# Shaping a nanobody around a tyrosine on a KTSC domain

A tyrosine sits on one strand of this site, offering a ring to pack against and a backbone to pair with, and hydrophobic and charged side chains line the strands nearby. The target is a KTSC domain-containing protein from Lysinibacillus, and the binder is a 126-residue nanobody. All structures and effects here come from computation rather than experiment.

Target: MKSVNFQLDHHNSLEITQINDQLYEMRLSVNGSISIFYLTREQLCTDSRIEAFQDRLSSDLFTDNK

Starting nanobody: EVQLQASGGGLVQAGGSLRLSCAASGRTSSTLSMAWFRQAPGKEREFVTAISPSGDFTSYTDSVKGRFTISRDNAKNTVYLEMNSLKPEDTAVYYCATIVVLGEVQLDDEEDYDYWGQGTQVTVSS

Numbering runs sequentially along each chain, without an antibody scheme. Each mutant is built on the best design so far, called the reference, and compared with it. Replacements are always in the binder.

## G103->Y

G103 in CDR3 makes a backbone-to-backbone hydrogen bond with target Y38. Following G103->Y, the target is predicted to be bound worse than by the reference. The mutant has no reliable pose. Glycine may allow a close backbone approach that a large side chain obstructs.

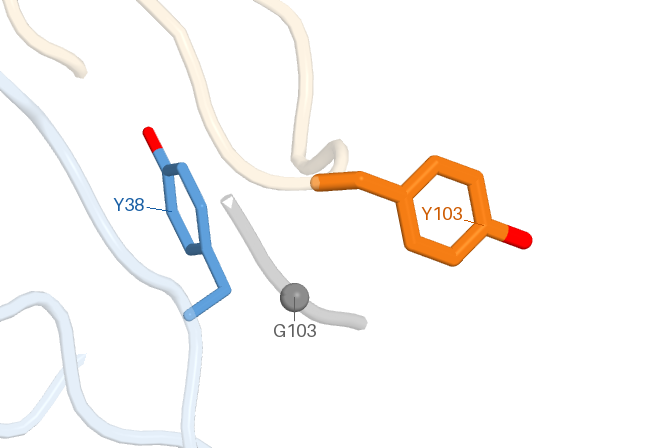
G103->Y beside target Y38, with the old side chain in gray, the new one in orange and target residues in blue. Throughout, dashed lines are the polar contacts of just the one model drawn; the text follows the consensus of the predictions, so the two can differ.

## D56->Q

D56 in CDR2 forms a salt bridge with target R27, but also lies near the negative charges of target E15 and E25. D56->Q renders the binder more potent in the prediction. Q56 only grazes target T17, so relief from repulsion probably outweighs the lost salt bridge. This mutant becomes the reference.

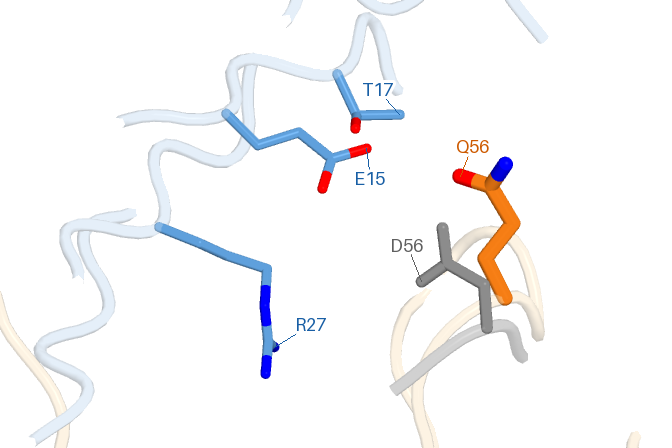
D56->Q with target E15, T17 and R27.

## L32->Q

L32 in CDR1 rests against target Y38. Introduced into the reference, L32->Q produces a large loss in predicted binding. No convincing complex emerges, perhaps because a polar amide covers the ring less well than leucine's branched hydrocarbon.

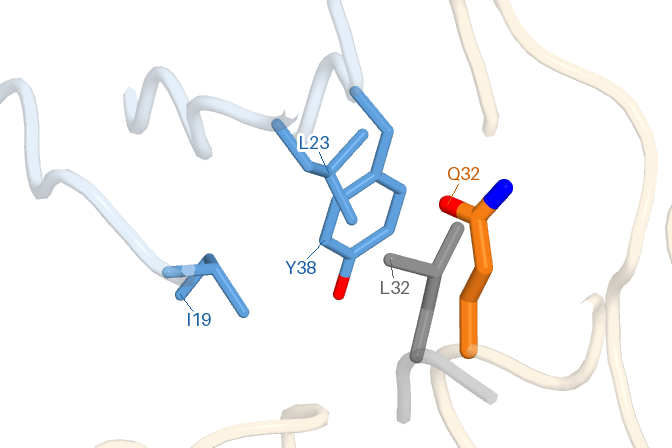
L32->Q with target I19, L23 and Y38.

## F57->Y, L102->F and G103->K

F57 in CDR2 lies against target R27. In CDR3, L102 touches target L23 and Y38, and G103 pairs with the Y38 backbone. With F57->Y, L102->F and G103->K, the target is expected to be bound far worse. The pose is uncertain, and this mutant alone cannot tell us which replacement is responsible.

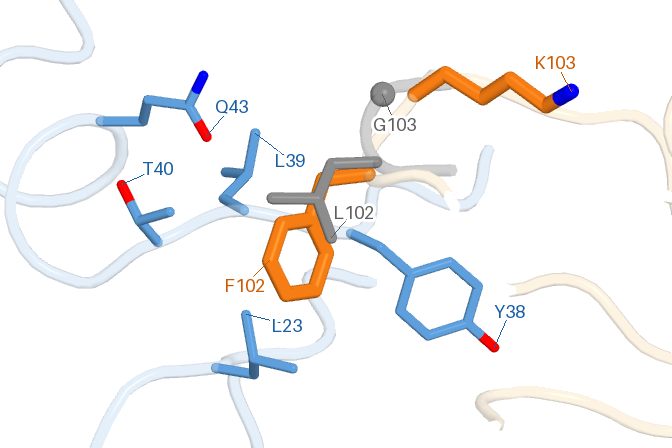
L102->F and G103->K overlaid on the reference pose, with target L23, Y38 and T40.

## S54->N, F57->P and L102->I

S54 in CDR2 touches target M1, while F57 meets target R27 and L102 meets target L23 and Y38. Together, S54->N, F57->P and L102->I make the binder much less potent in the model. It finds no dependable placement. Proline restricts the backbone and isoleucine moves a branch closer to it, but the three effects cannot be separated.

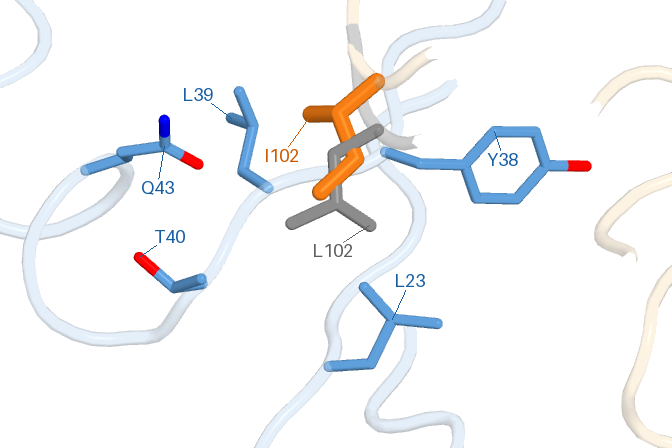
L102->I with target L23, Y38 and T40.

## V105->F

V105 in CDR3 pairs its backbone with target I36 and nestles its side chain against I36 and Y38. V105->F produces a steep drop in computed binding. With no trustworthy pose to inspect, a plausible reading is that the ring is too large to fit while the backbones stay paired.

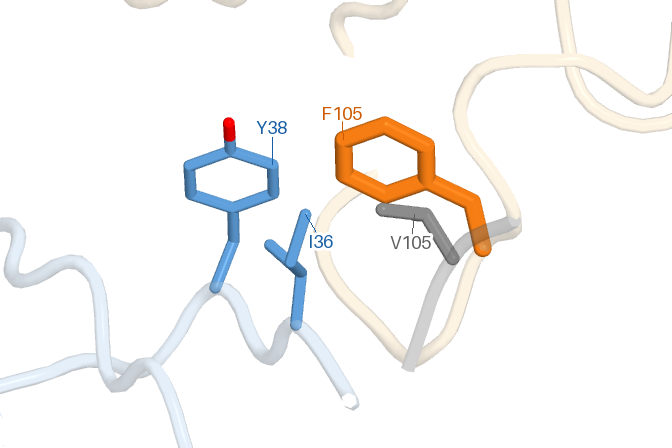
V105->F overlaid on the reference pose, with target I36 and Y38.

## S33->P

S33 in CDR1 hydrogen-bonds to target Y38. After S33->P, the target is predicted to be bound far worse, and the binder's position becomes unclear. Proline removes the hydroxyl and stiffens the loop, and in these surroundings apparently nothing compensates.

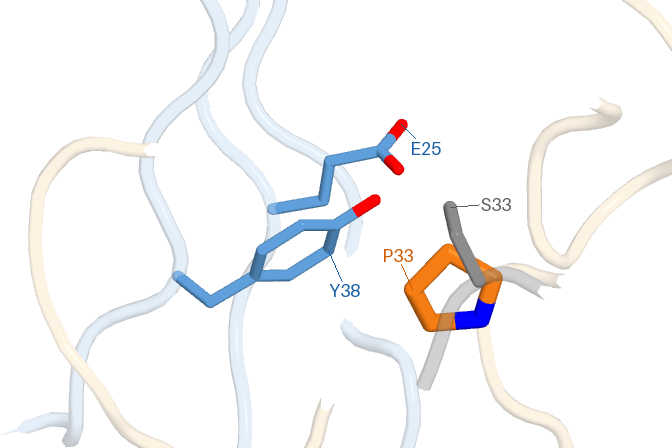
S33->P with target E25 and Y38.

## L102->F

L102, which contacts target L23 and Y38, now changes alone. L102->F leaves the binder far less potent by prediction, without a credible pose. A flat, rigid ring may not fit where leucine does. This replacement could by itself account for the loss in the earlier triple mutant that contained it.

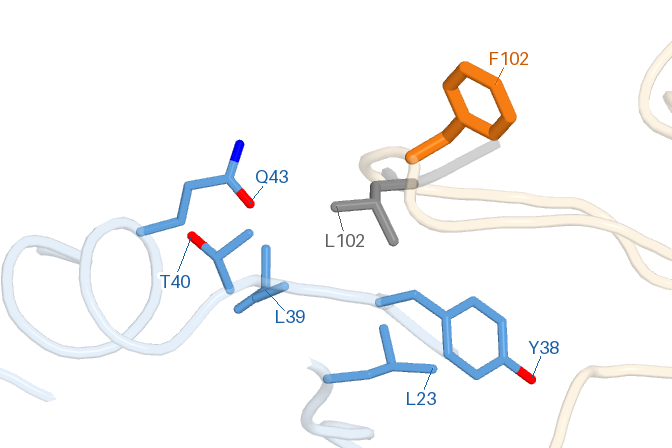
L102->F with target L23, Y38 and Q43.

## F57->V

F57 lays its ring against target R27. Placed in the reference, F57->V brings a large predicted loss in binding. The model no longer settles on a complex. Aromatic rings pair well with arginine's long, flat-ended side chain, and valine is probably too short to substitute.

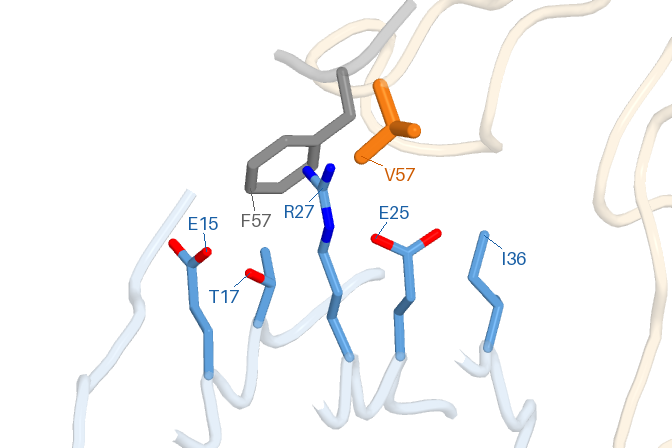
F57->V with target E25, R27 and I36.

## E104->V

E104 in CDR3 leans on target F37, between the two binder residues that pair with the target's backbone. Following E104->V, the target is expected to be bound much more weakly, with no reliable pose. Although valine is more hydrophobic, it may lack the reach of glutamate's methylene chain.

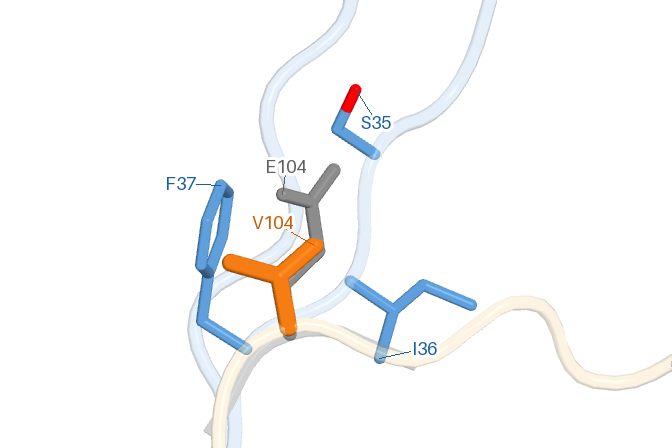
E104->V overlaid on the reference pose, with target S35, I36 and F37.

## S29->H

S29 in CDR1 just brushes target N20. S29->H renders the binder far less potent in the calculation. Its placement is uncertain, and so faint an original contact does not explain a loss this large.

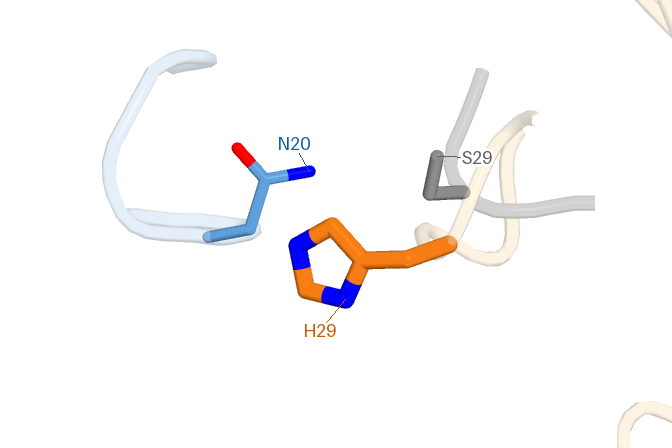
S29->H with target N20.

## S33->I

S33 is still hydrogen-bonded to target Y38 in the reference. S33->I produces a large loss in modelled binding and leaves no convincing pose. Isoleucine may add awkward bulk beside the ring while giving up the polar contact.

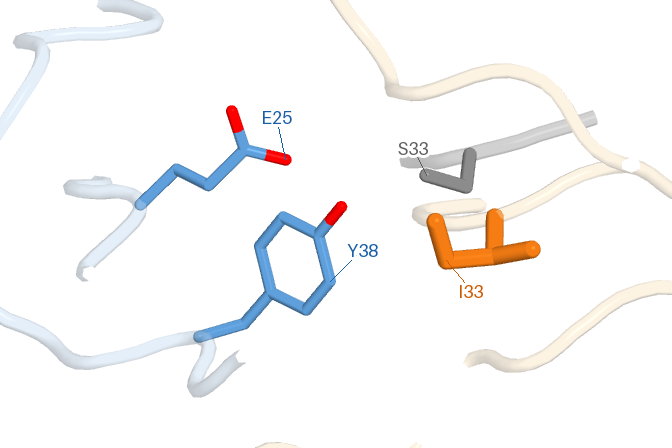
S33->I with target E25 and Y38.

## L32->M

L32 covers part of target Y38. With L32->M, the target is predicted to be bound far worse, and the complex is poorly defined. Methionine and glutamine both fall short here, which suggests that leucine's shape matters as well as its hydrophobicity.

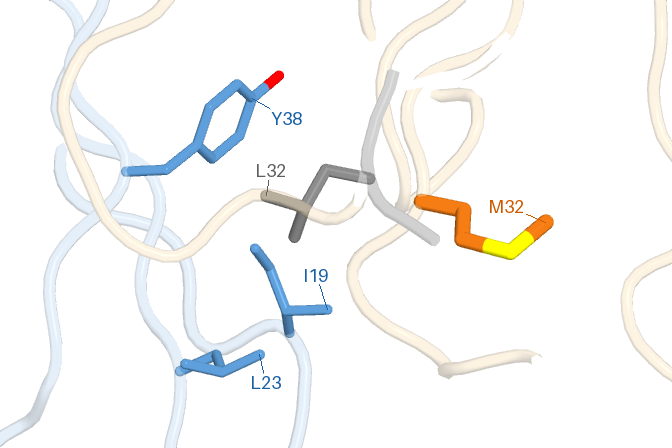
L32->M overlaid on the reference pose, with target I19, L23 and Y38.

## S52->V

S52 in CDR2 makes only glancing contact with target E25. S52->V makes the binder more potent in the prediction. V52 sits against E25, while binder P53 gains contact with target M1 and binder F57 with target I34 and I36. The valine seems to fill a gap and seat the whole loop more snugly. This mutant is the new reference.

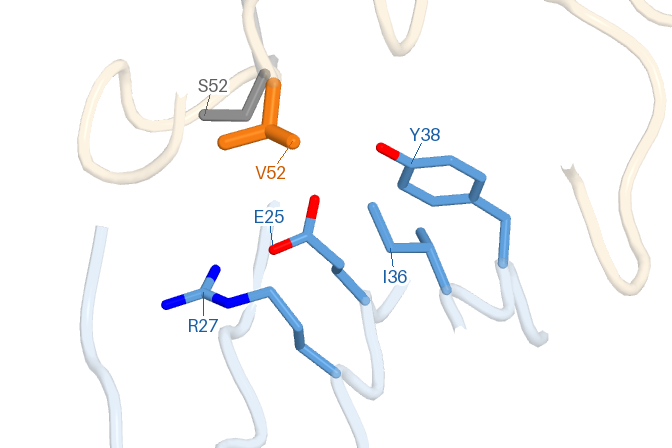
S52->V with target E25, R27, I36 and Y38.

## T31->V, S33->P and P53->L

T31 in CDR1 has no lasting target contact, S33 hydrogen-bonds to target Y38, and P53 in CDR2 touches target M1, I19 and Y38. Introduced together, T31->V, S33->P and P53->L produce a gain in predicted binding, and all three are carried forward.

V31 stays clear of the target, and P33 rests on Y38. L53 keeps the I19 and Y38 contacts, drops M1, and adds backbone hydrogen bonds to target E25 and Y38. Binder S54 now bonds to E25 through both backbone and side chain. Binder V52 reaches target I36, while binder L102 loses target L23.

Unlike proline, leucine has a backbone NH to donate, which may help CDR2 engage E25. No single replacement can be credited, though. S33->P was strongly unfavorable on its own in an earlier reference, so its effect appears to depend on its neighbors.

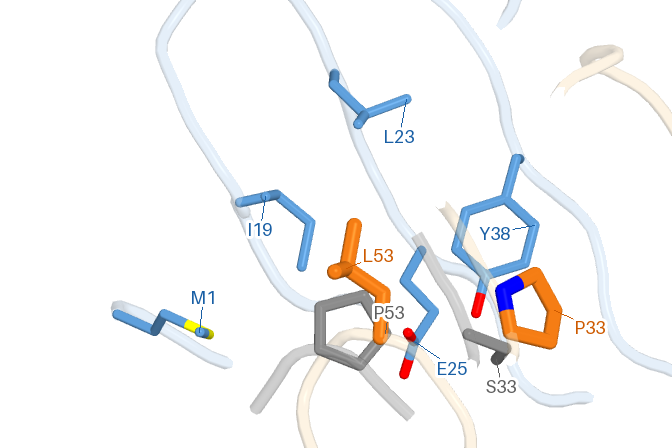
P53->L and S33->P with target I19, E25 and Y38.

## S29->D, V101->T and E111->G

S29 in CDR1 and V101 and E111 in CDR3 have no persistent target contacts in this reference. Following S29->D, V101->T and E111->G, the target is predicted to be bound about as well as before. The new residues also stay off the target, which probably explains the small effect. The reference is unchanged.

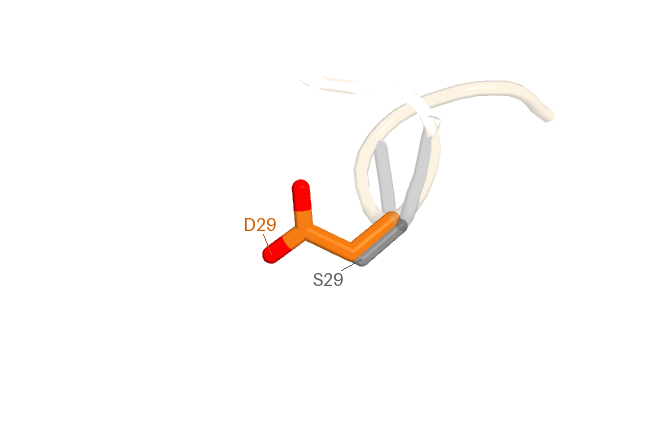
S29->D, with no target residue close enough to draw.

## P33->W

P33 now sits against target Y38. P33->W renders the binder much less potent in the model, which cannot place it reliably. Taken with the isoleucine result, this suggests that position 33 has room only for a compact side chain.

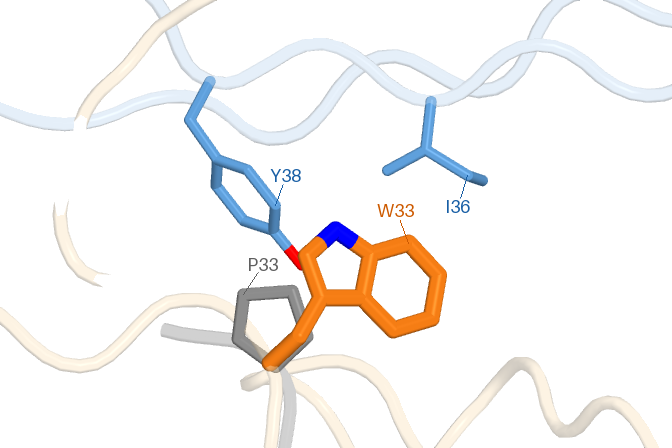
P33->W overlaid on the reference pose, with target I36 and Y38.

## G103->I

G103 still pairs with the backbone of target Y38. G103->I produces a large loss in computed binding. I103 lacks that hydrogen bond and merely skims target I36, F37 and Y38. Binder E104 and Q106 pick up hydrogen bonds to target S35, but binder V105 leaves Y38 and binder Q56 loses a hydrogen bond it had acquired to target S3. The side chain seems to push CDR3 out of position, consistent with the tyrosine result.

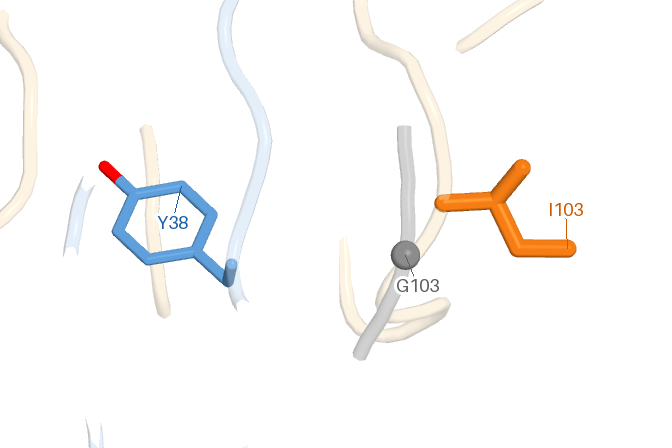
G103->I with target Y38.

## What this target wants

The best design carries T31->V, S33->P, S52->V, P53->L and D56->Q. It is predicted to bind far better than the starting nanobody, although its modelled interface is only moderately confident.

Final nanobody: EVQLQASGGGLVQAGGSLRLSCAASGRTSSVLPMAWFRQAPGKEREFVTAIVLSGQFTSYTDSVKGRFTISRDNAKNTVYLEMNSLKPEDTAVYYCATIVVLGEVQLDDEEDYDYWGQGTQVTVSS

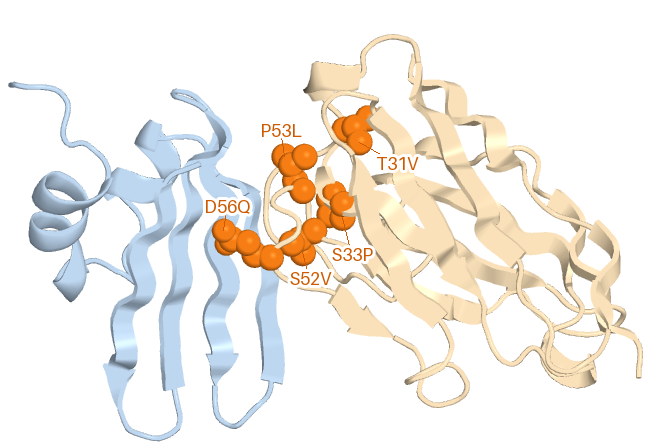
The final complex, with the target in pale blue, the binder in pale orange and the side chains that differ from the start as orange spheres.

The predictions favor surrounding target Y38 with closely fitted nonpolar side chains: binder L32, P33, L53, L102 and V105. Leucine is preferred at 32 and 102, and position 33 needs something compact, with proline favored only in the company of the other CDR1 and CDR2 replacements.

In CDR3, they favor glycine at 103 and valine at 105, whose backbones pair with target Y38 and I36. E104 lies on target F37, and L107 adds cover for I36.

In CDR2, they favor a small hydrophobic residue at 52, hydrogen bonds from L53 and S54 to target E25, a neutral glutamine at 56 reaching target S3 and T17, and phenylalanine at 57 across target R27, I34 and I36.

They argue against negative charge beside target E15 and E25, shortening the side chains at binder positions 57 or 104, and adding bulk where the binder already fits closely around Y38.